# Designing a minibinder against a Latilactobacillus methyltransferase

The target is methylated-DNA--[protein]-cysteine S-methyltransferase from Latilactobacillus.

Target sequence: MLTIFYGSFSHAGQSFIIAATPKGICFVGSPDGTISELTTFLPQTKLVANQAAIAPYSESLTAYLDGDQATWSLPIDIIGGTPFQRSVWTALQAVPYDQTTTYSALAAQVGHPTAIRAVASAIGRNPLLMIIPCHRVYRKDGQIGGYRGGLELKQTLHQLETQTK

Starting binder: QTWKDYGIEPYLAEGDNYFLNVKEKSKLDKAREFVKSQGFTILVEDDDDDYEDGNYFYFEVKGPADSKEIVKQ

Every structure here is a computed model, and every binding outcome is predicted rather than measured.

## The strands facing target F84, H112 and R125

The first candidate changes the binder from A to Y at position 13 and N to E at position 21. A13 only grazes target H112, as N21 does target R117. The pair is predicted to be tolerated, with no clear gain, so the starting design remains the baseline. Y13 rests against target F84 and H112, but binder Y11 and V44 lose their packing on target A115 and R125, which may cancel the benefit.

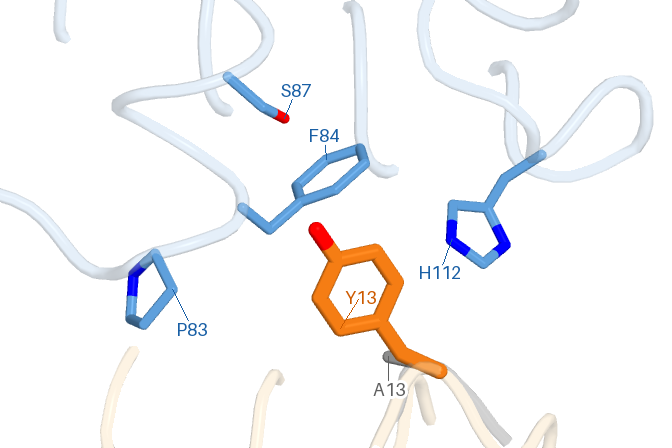
A to Y at position 13 near target F84 and H112, with the old side chain gray, the new one orange and target residues blue. Each close-up shows one of several predicted models, with close polar atoms joined by dashes; the text follows the consensus of the predictions, so the two can differ.

Next come E to I at position 14 and F to A at position 19. E14 has no lasting contact, while F19 lies against target F84, A115 and A118. This candidate is expected to be a stronger binder and becomes the baseline. I14 packs against target F84 and H112, A19 skims A118, and binder L12 replaces Y11 on target A115. Nonpolar isoleucine plausibly suits those rings better than glutamate, though neither mutation is tested alone.

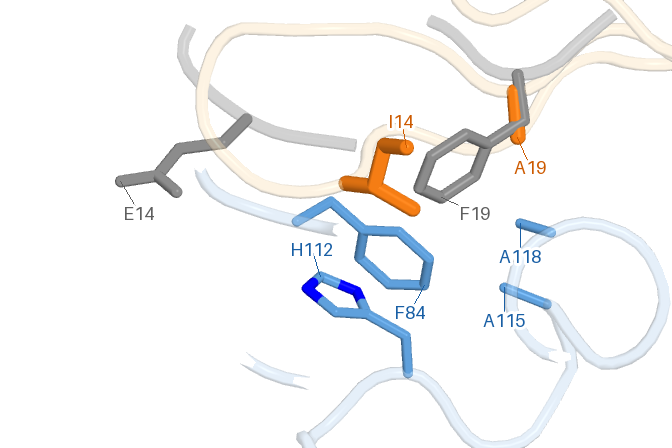
F to A at position 19 and E to I at position 14, with target F84, H112, A115 and A118.

On the third strand, a candidate combines V to Y at position 44, D to N at 46 and D to A at 47. V44 brushes target T82, Q85, S121 and R125. D46 hydrogen-bonds to target S121 and forms a salt bridge with R125, while D47 has no steady partner. The set is predicted to be severely damaging. The binder cannot be reliably placed, perhaps because tyrosine crowds the site or asparagine lacks the charge to pair with arginine.

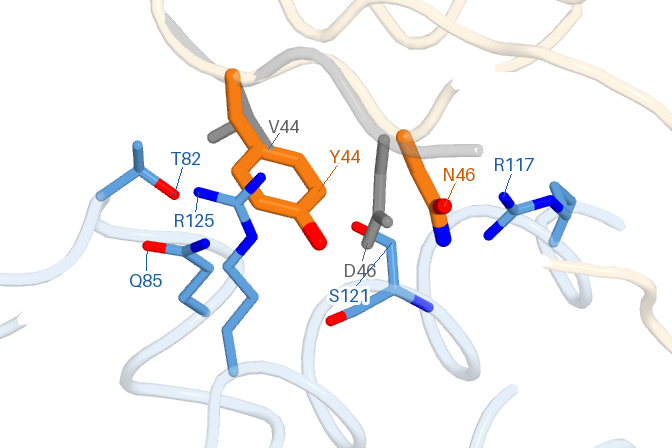
V to Y at position 44 and D to N at 46, overlaid on the baseline pose near target S121 and R125.

Another tries N to D at position 17, E to D at 45 and E to M at 60. N17 grazes target P83, the E45 backbone hydrogen-bonds to target R125, and E60 hydrogen-bonds to target T82. A far weaker binder is expected, with no dependable model of the complex. Methionine cannot reproduce glutamate's hydrogen bond, which is one possible cause.

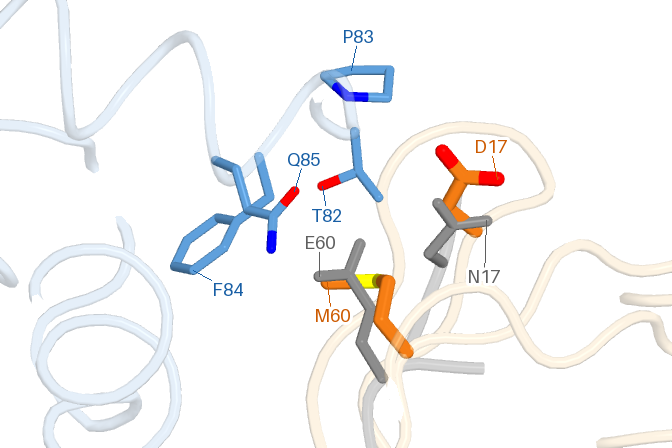
E to M at position 60 and N to D at 17, with target T82 and P83.

## The loop beside target R117 and G146

The following mutations are N to I at position 21, D to M at 50 and Y to E at 56. N21 and Y56 lie against target R117, and D50 hydrogen-bonds to the backbone of target G146. Together they are predicted to be advantageous, and all are carried forward. I21 still packs on target R117, and position 56 keeps its backbone hydrogen bond there. M50 rests on target G146 and binder Y51 gains target Y103, while binder E52 loosens from target R139. Added nonpolar contact and an acid near arginine could both contribute.

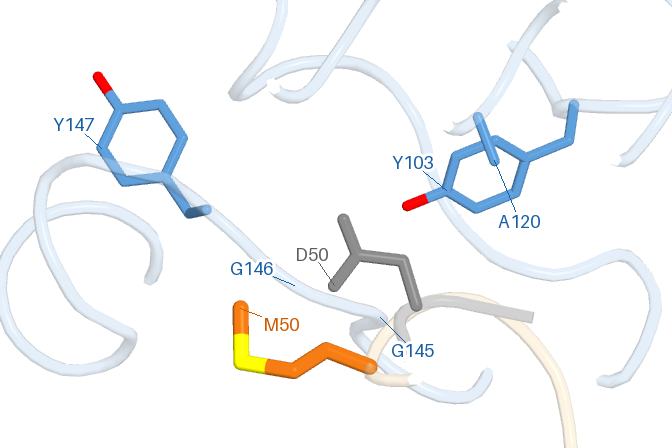
D to M at position 50, with target Y103, A120, G146 and Y147.

## The edge near target H112 and A115, and the loop near R139

A candidate pairs Y to L at position 6 with L to A at 12. Y6 makes no steady contact, whereas L12 sits on target A115. It is expected to be a weaker binder than the baseline. A12 hardly reaches target A115, and binder Y11 takes up that contact while hydrogen-bonding to the backbone of target T114 and I116. These gains apparently do not make up for the side chains removed.

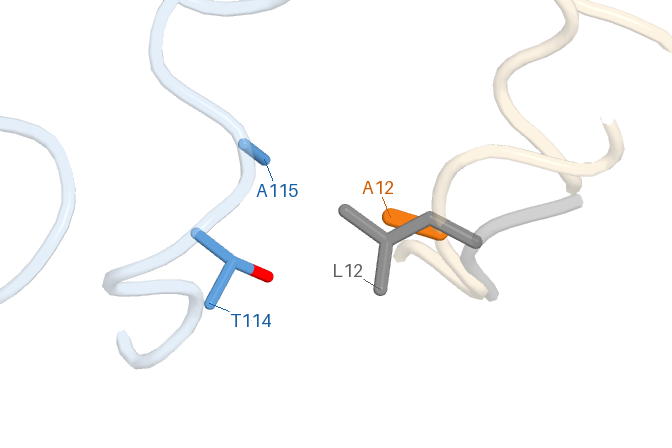
L to A at position 12, beside target T114 and A115.

Next are A to S at position 13 and N to V at 17. A13 hydrogen-bonds through its backbone to target H112, and N17 lightly touches target P83. The combination is predicted to be highly damaging and leaves the binder's position uncertain. The contacts do not explain this, since serine could make the same backbone bond.

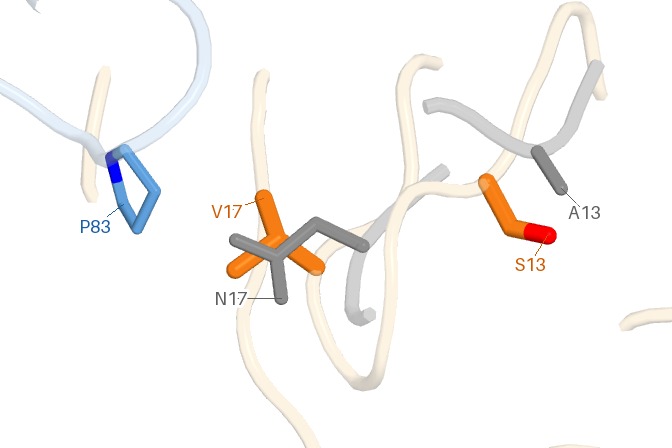
A to S at position 13 and N to V at 17, with target P83.

Y to L at position 11 is then tried with E to I at 52. Y11 has no persistent contact in the baseline, and E52 just reaches target R139. This is expected to be a much weaker binder, and no trustworthy pose emerges. Losing an acid near arginine may matter, but such sparse contacts explain little.

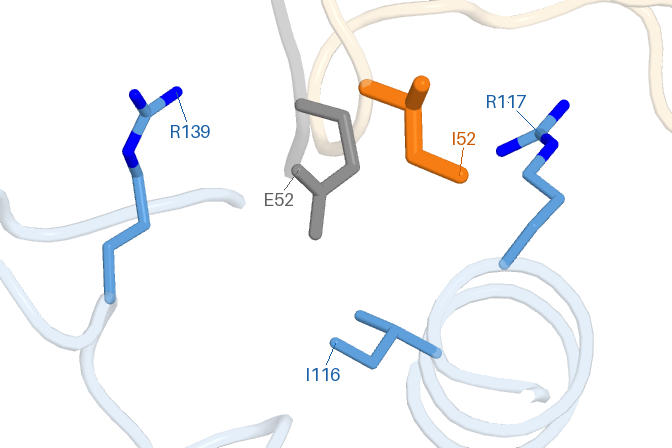
E to I at position 52, with target I116, R117 and R139.

## Strand and loop contacts around target S121

A further candidate carries I to Q at position 14 and D to W at 46. I14 packs against target F84 and H112, and D46 hydrogen-bonds to target S121 and, through its backbone, R117. The mutations are predicted to be very damaging, with no settled binding arrangement. Glutamine probably suits the rings less well than isoleucine, and tryptophan may be too large for aspartate's polar site.

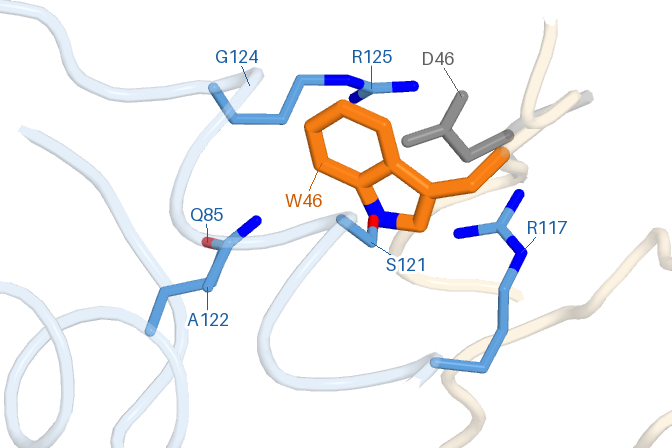
D to W at position 46, superimposed on the baseline pose near target R117, S121 and R125.

Earlier mutations return in a new combination: Y to L at position 11, N to V at 17 and E to I at 52. Y11 lacks a steady partner, while N17 and E52 skim target P83 and R139, respectively. A much weaker binder is expected, and its placement is unreliable. These residues might support the binder's own shape, but the contacts offer no clear reason.

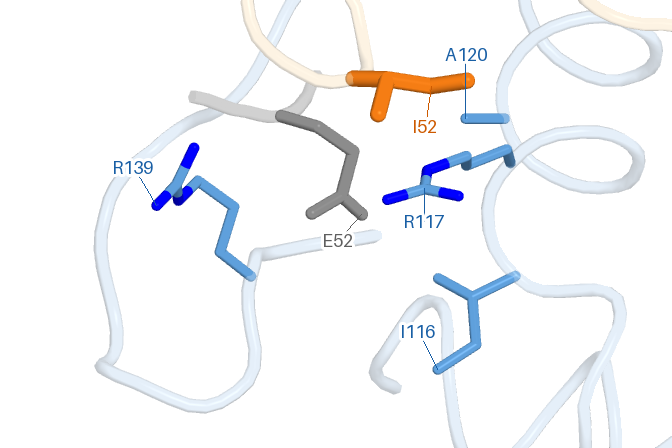
E to I at position 52, near target R117, A120 and R139.

V to F at position 44 comes with E to Y at 56, which restores the starting residue there. V44 lightly meets target T82, Q85, S121 and R125, and the E56 backbone bonds to target R117. The pair is predicted to be strongly damaging, yielding no convincing complex. Earlier designs accommodate Y56, so crowding by the ring at position 44 seems the likelier cause.

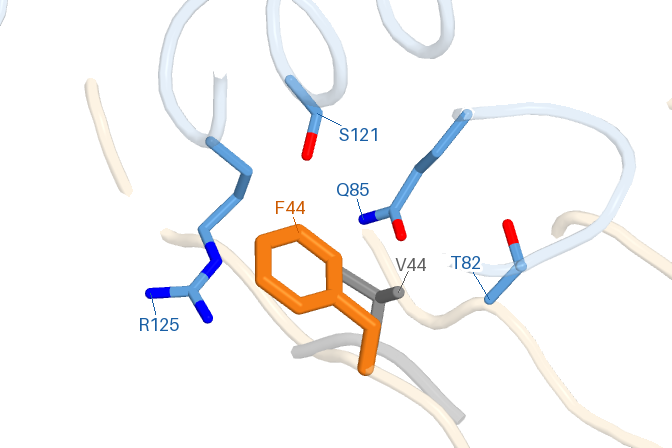
V to F at position 44, among target T82, Q85, S121 and R125.

Another candidate changes E to F at position 45 and E to I at 52. E45 makes a backbone hydrogen bond to target R125, and E52 grazes target R139. It is expected to be a far weaker binder. F45 keeps the bond, while I52 packs against target Y103 and A120 and bonds through its backbone to R139. However, the binder shifts: its Y51 loses target Y103 and A120, and its A13 loses the bond to target H112. The new contacts seem to displace more useful ones.

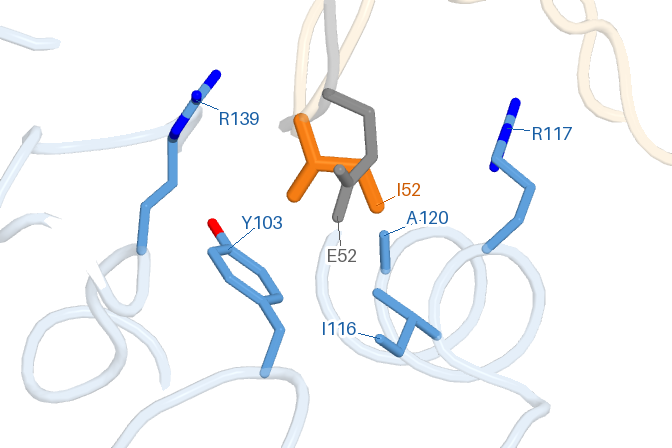
E to I at position 52, with target Y103, A120 and R139.

D to S at position 46 is joined by E to K at 52. D46 bonds to target S121 and R117, and E52 sits at the edge of target R139. The change is predicted to be severely damaging, and the models give no firm pose. Removing acids and adding lysine probably works against an arginine-rich surface.

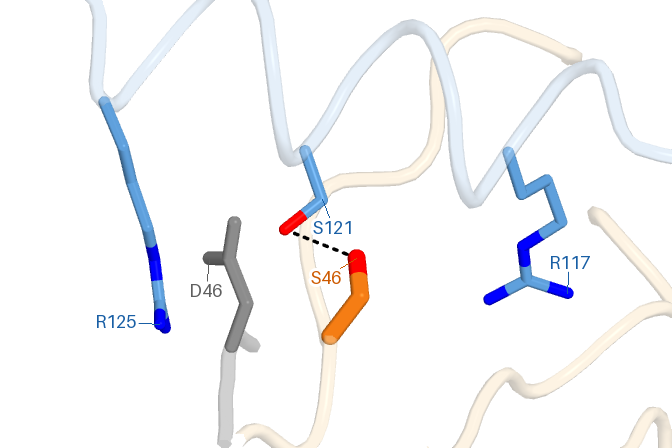
D to S at position 46, with target R117, S121 and R125.

The next pair is A to L at position 19 and V to E at 44. A19 only brushes target A118, as V44 does target T82, Q85, S121 and R125. The candidate is expected to be a much weaker binder and cannot be placed with confidence. The starting design accommodates phenylalanine at 19, so bulk there is an incomplete explanation. Position 44 may need compact, strand-favoring valine.

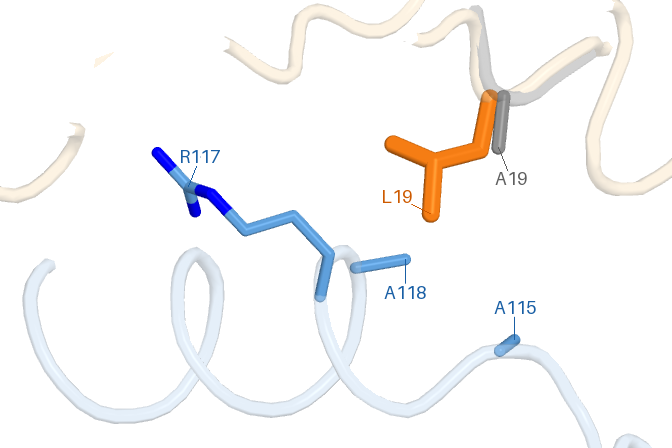
A to L at position 19, laid over the baseline pose near target A115, R117 and A118.

## The first strand and the loop facing target Y103

I to Y at position 14 is combined with D to W at 53. I14 rests on target F84 and H112, while D53 has no regular contact. These mutations are predicted to be highly damaging, leaving the bound orientation unresolved. Tyrosine may fit poorly in isoleucine's place, or tryptophan may disturb the loop.

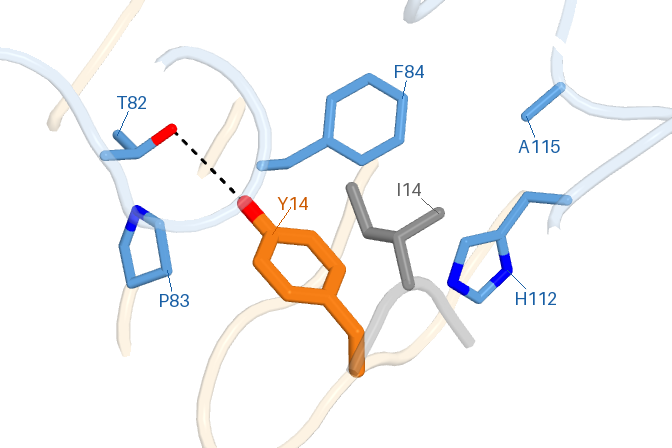
I to Y at position 14, with target F84, H112 and A115.

Within the loop, a candidate makes Y to D at position 51 and E to Y at 56. Y51 lies against target Y103 and A120, and E56 has its backbone bond to target R117. A far weaker binder is expected, with no reliable pose. Aspartate cannot supply a ring's broad packing surface, which may explain the loss, although Y56 could share responsibility.

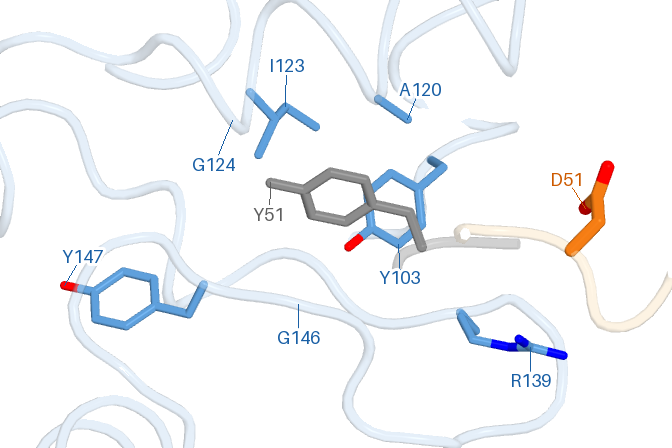
Y to D at position 51, overlaid on the baseline pose near target Y103 and A120.

Next come F to Y at position 34, in the binder's helix, and D to T at 49, in the loop. Neither original residue touches the target consistently. The pair is predicted to be advantageous and enters the baseline. Y34 still has no steady contact, and T49 only skims target G146. Binder D48 gains a salt bridge with target R117 and binder V44 packs against target R125, while binder D46, E56 and Y58 give up contacts with R117. The benefit may therefore be indirect, through a rearranged loop.

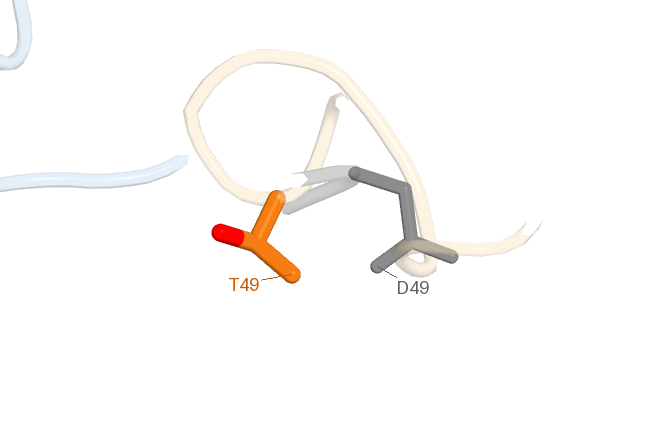
D to T at position 49, with no target residue near enough to draw.

A candidate then combines Y to L at position 11, L to A at 12 and N to V at 17. L12 grazes target T114 and A115, and the others have no stable contact. It is expected to be a much weaker binder, and no credible pose results. Lost contacts hardly account for this, so the binder's sheet may be affected.

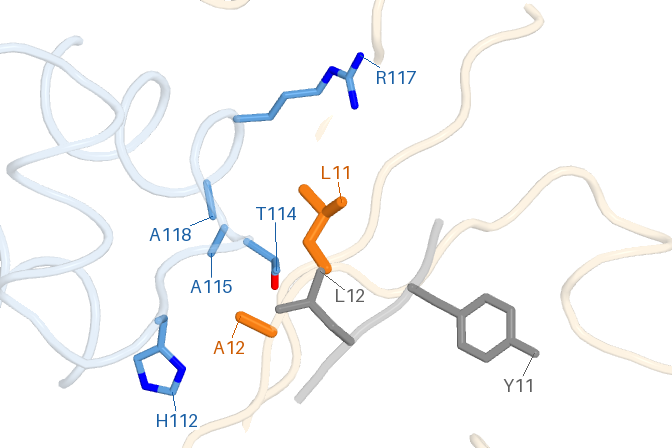
L to A at position 12 and Y to L at 11, with target H112, T114 and A115.

## The whole interface

The best design carries I14, A19, I21, Y34, T49, M50 and E56. It is expected to be a far stronger binder than the start, and its interface is modeled with confidence.

Final binder: QTWKDYGIEPYLAIGDNYALIVKEKSKLDKAREYVKSQGFTILVEDDDTMYEDGNEFYFEVKGPADSKEIVKQ

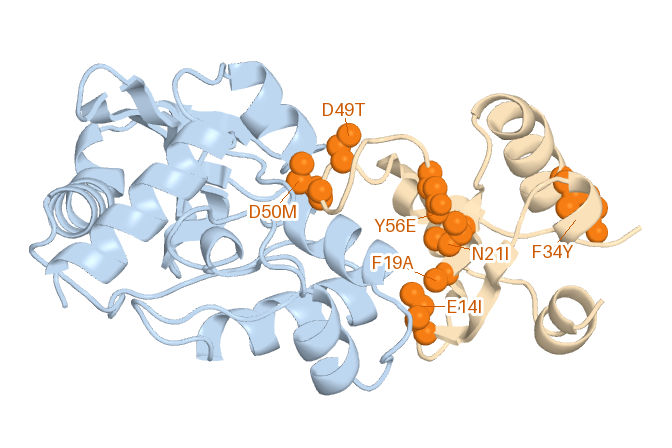
The final complex, with the target pale blue, the binder pale orange and side chains that differ from the start as orange spheres.

The predictions favor nonpolar packing alongside acids that meet the target's arginines. On the binder's strands, this means aliphatic I14 on target F84 and H112, I21 on target R117, L43 on target T82 and compact V44 on target R125, plus aromatic Y58 on target A118 and S121. In the loop, flexible M50 spans target A120, G124, G146 and Y147, while aromatic Y51 meets target Y103, I116, R117 and R139.

Among the binder's acids, D46 engages target S121 and R125. D48, E52 and E56 pair with target R117, and E52 also with target R139. E60 hydrogen-bonds to target T82, and the E45 backbone to target R125.

The predictions disfavor combinations that put rings at binder positions 44 or 46, remove the acids at 46 or 52, or replace I14 or Y51. Candidates altering Y11, L12 or N17 also fare poorly despite little direct contact. Because the mutations come in groups, each preference for a single position remains an inference.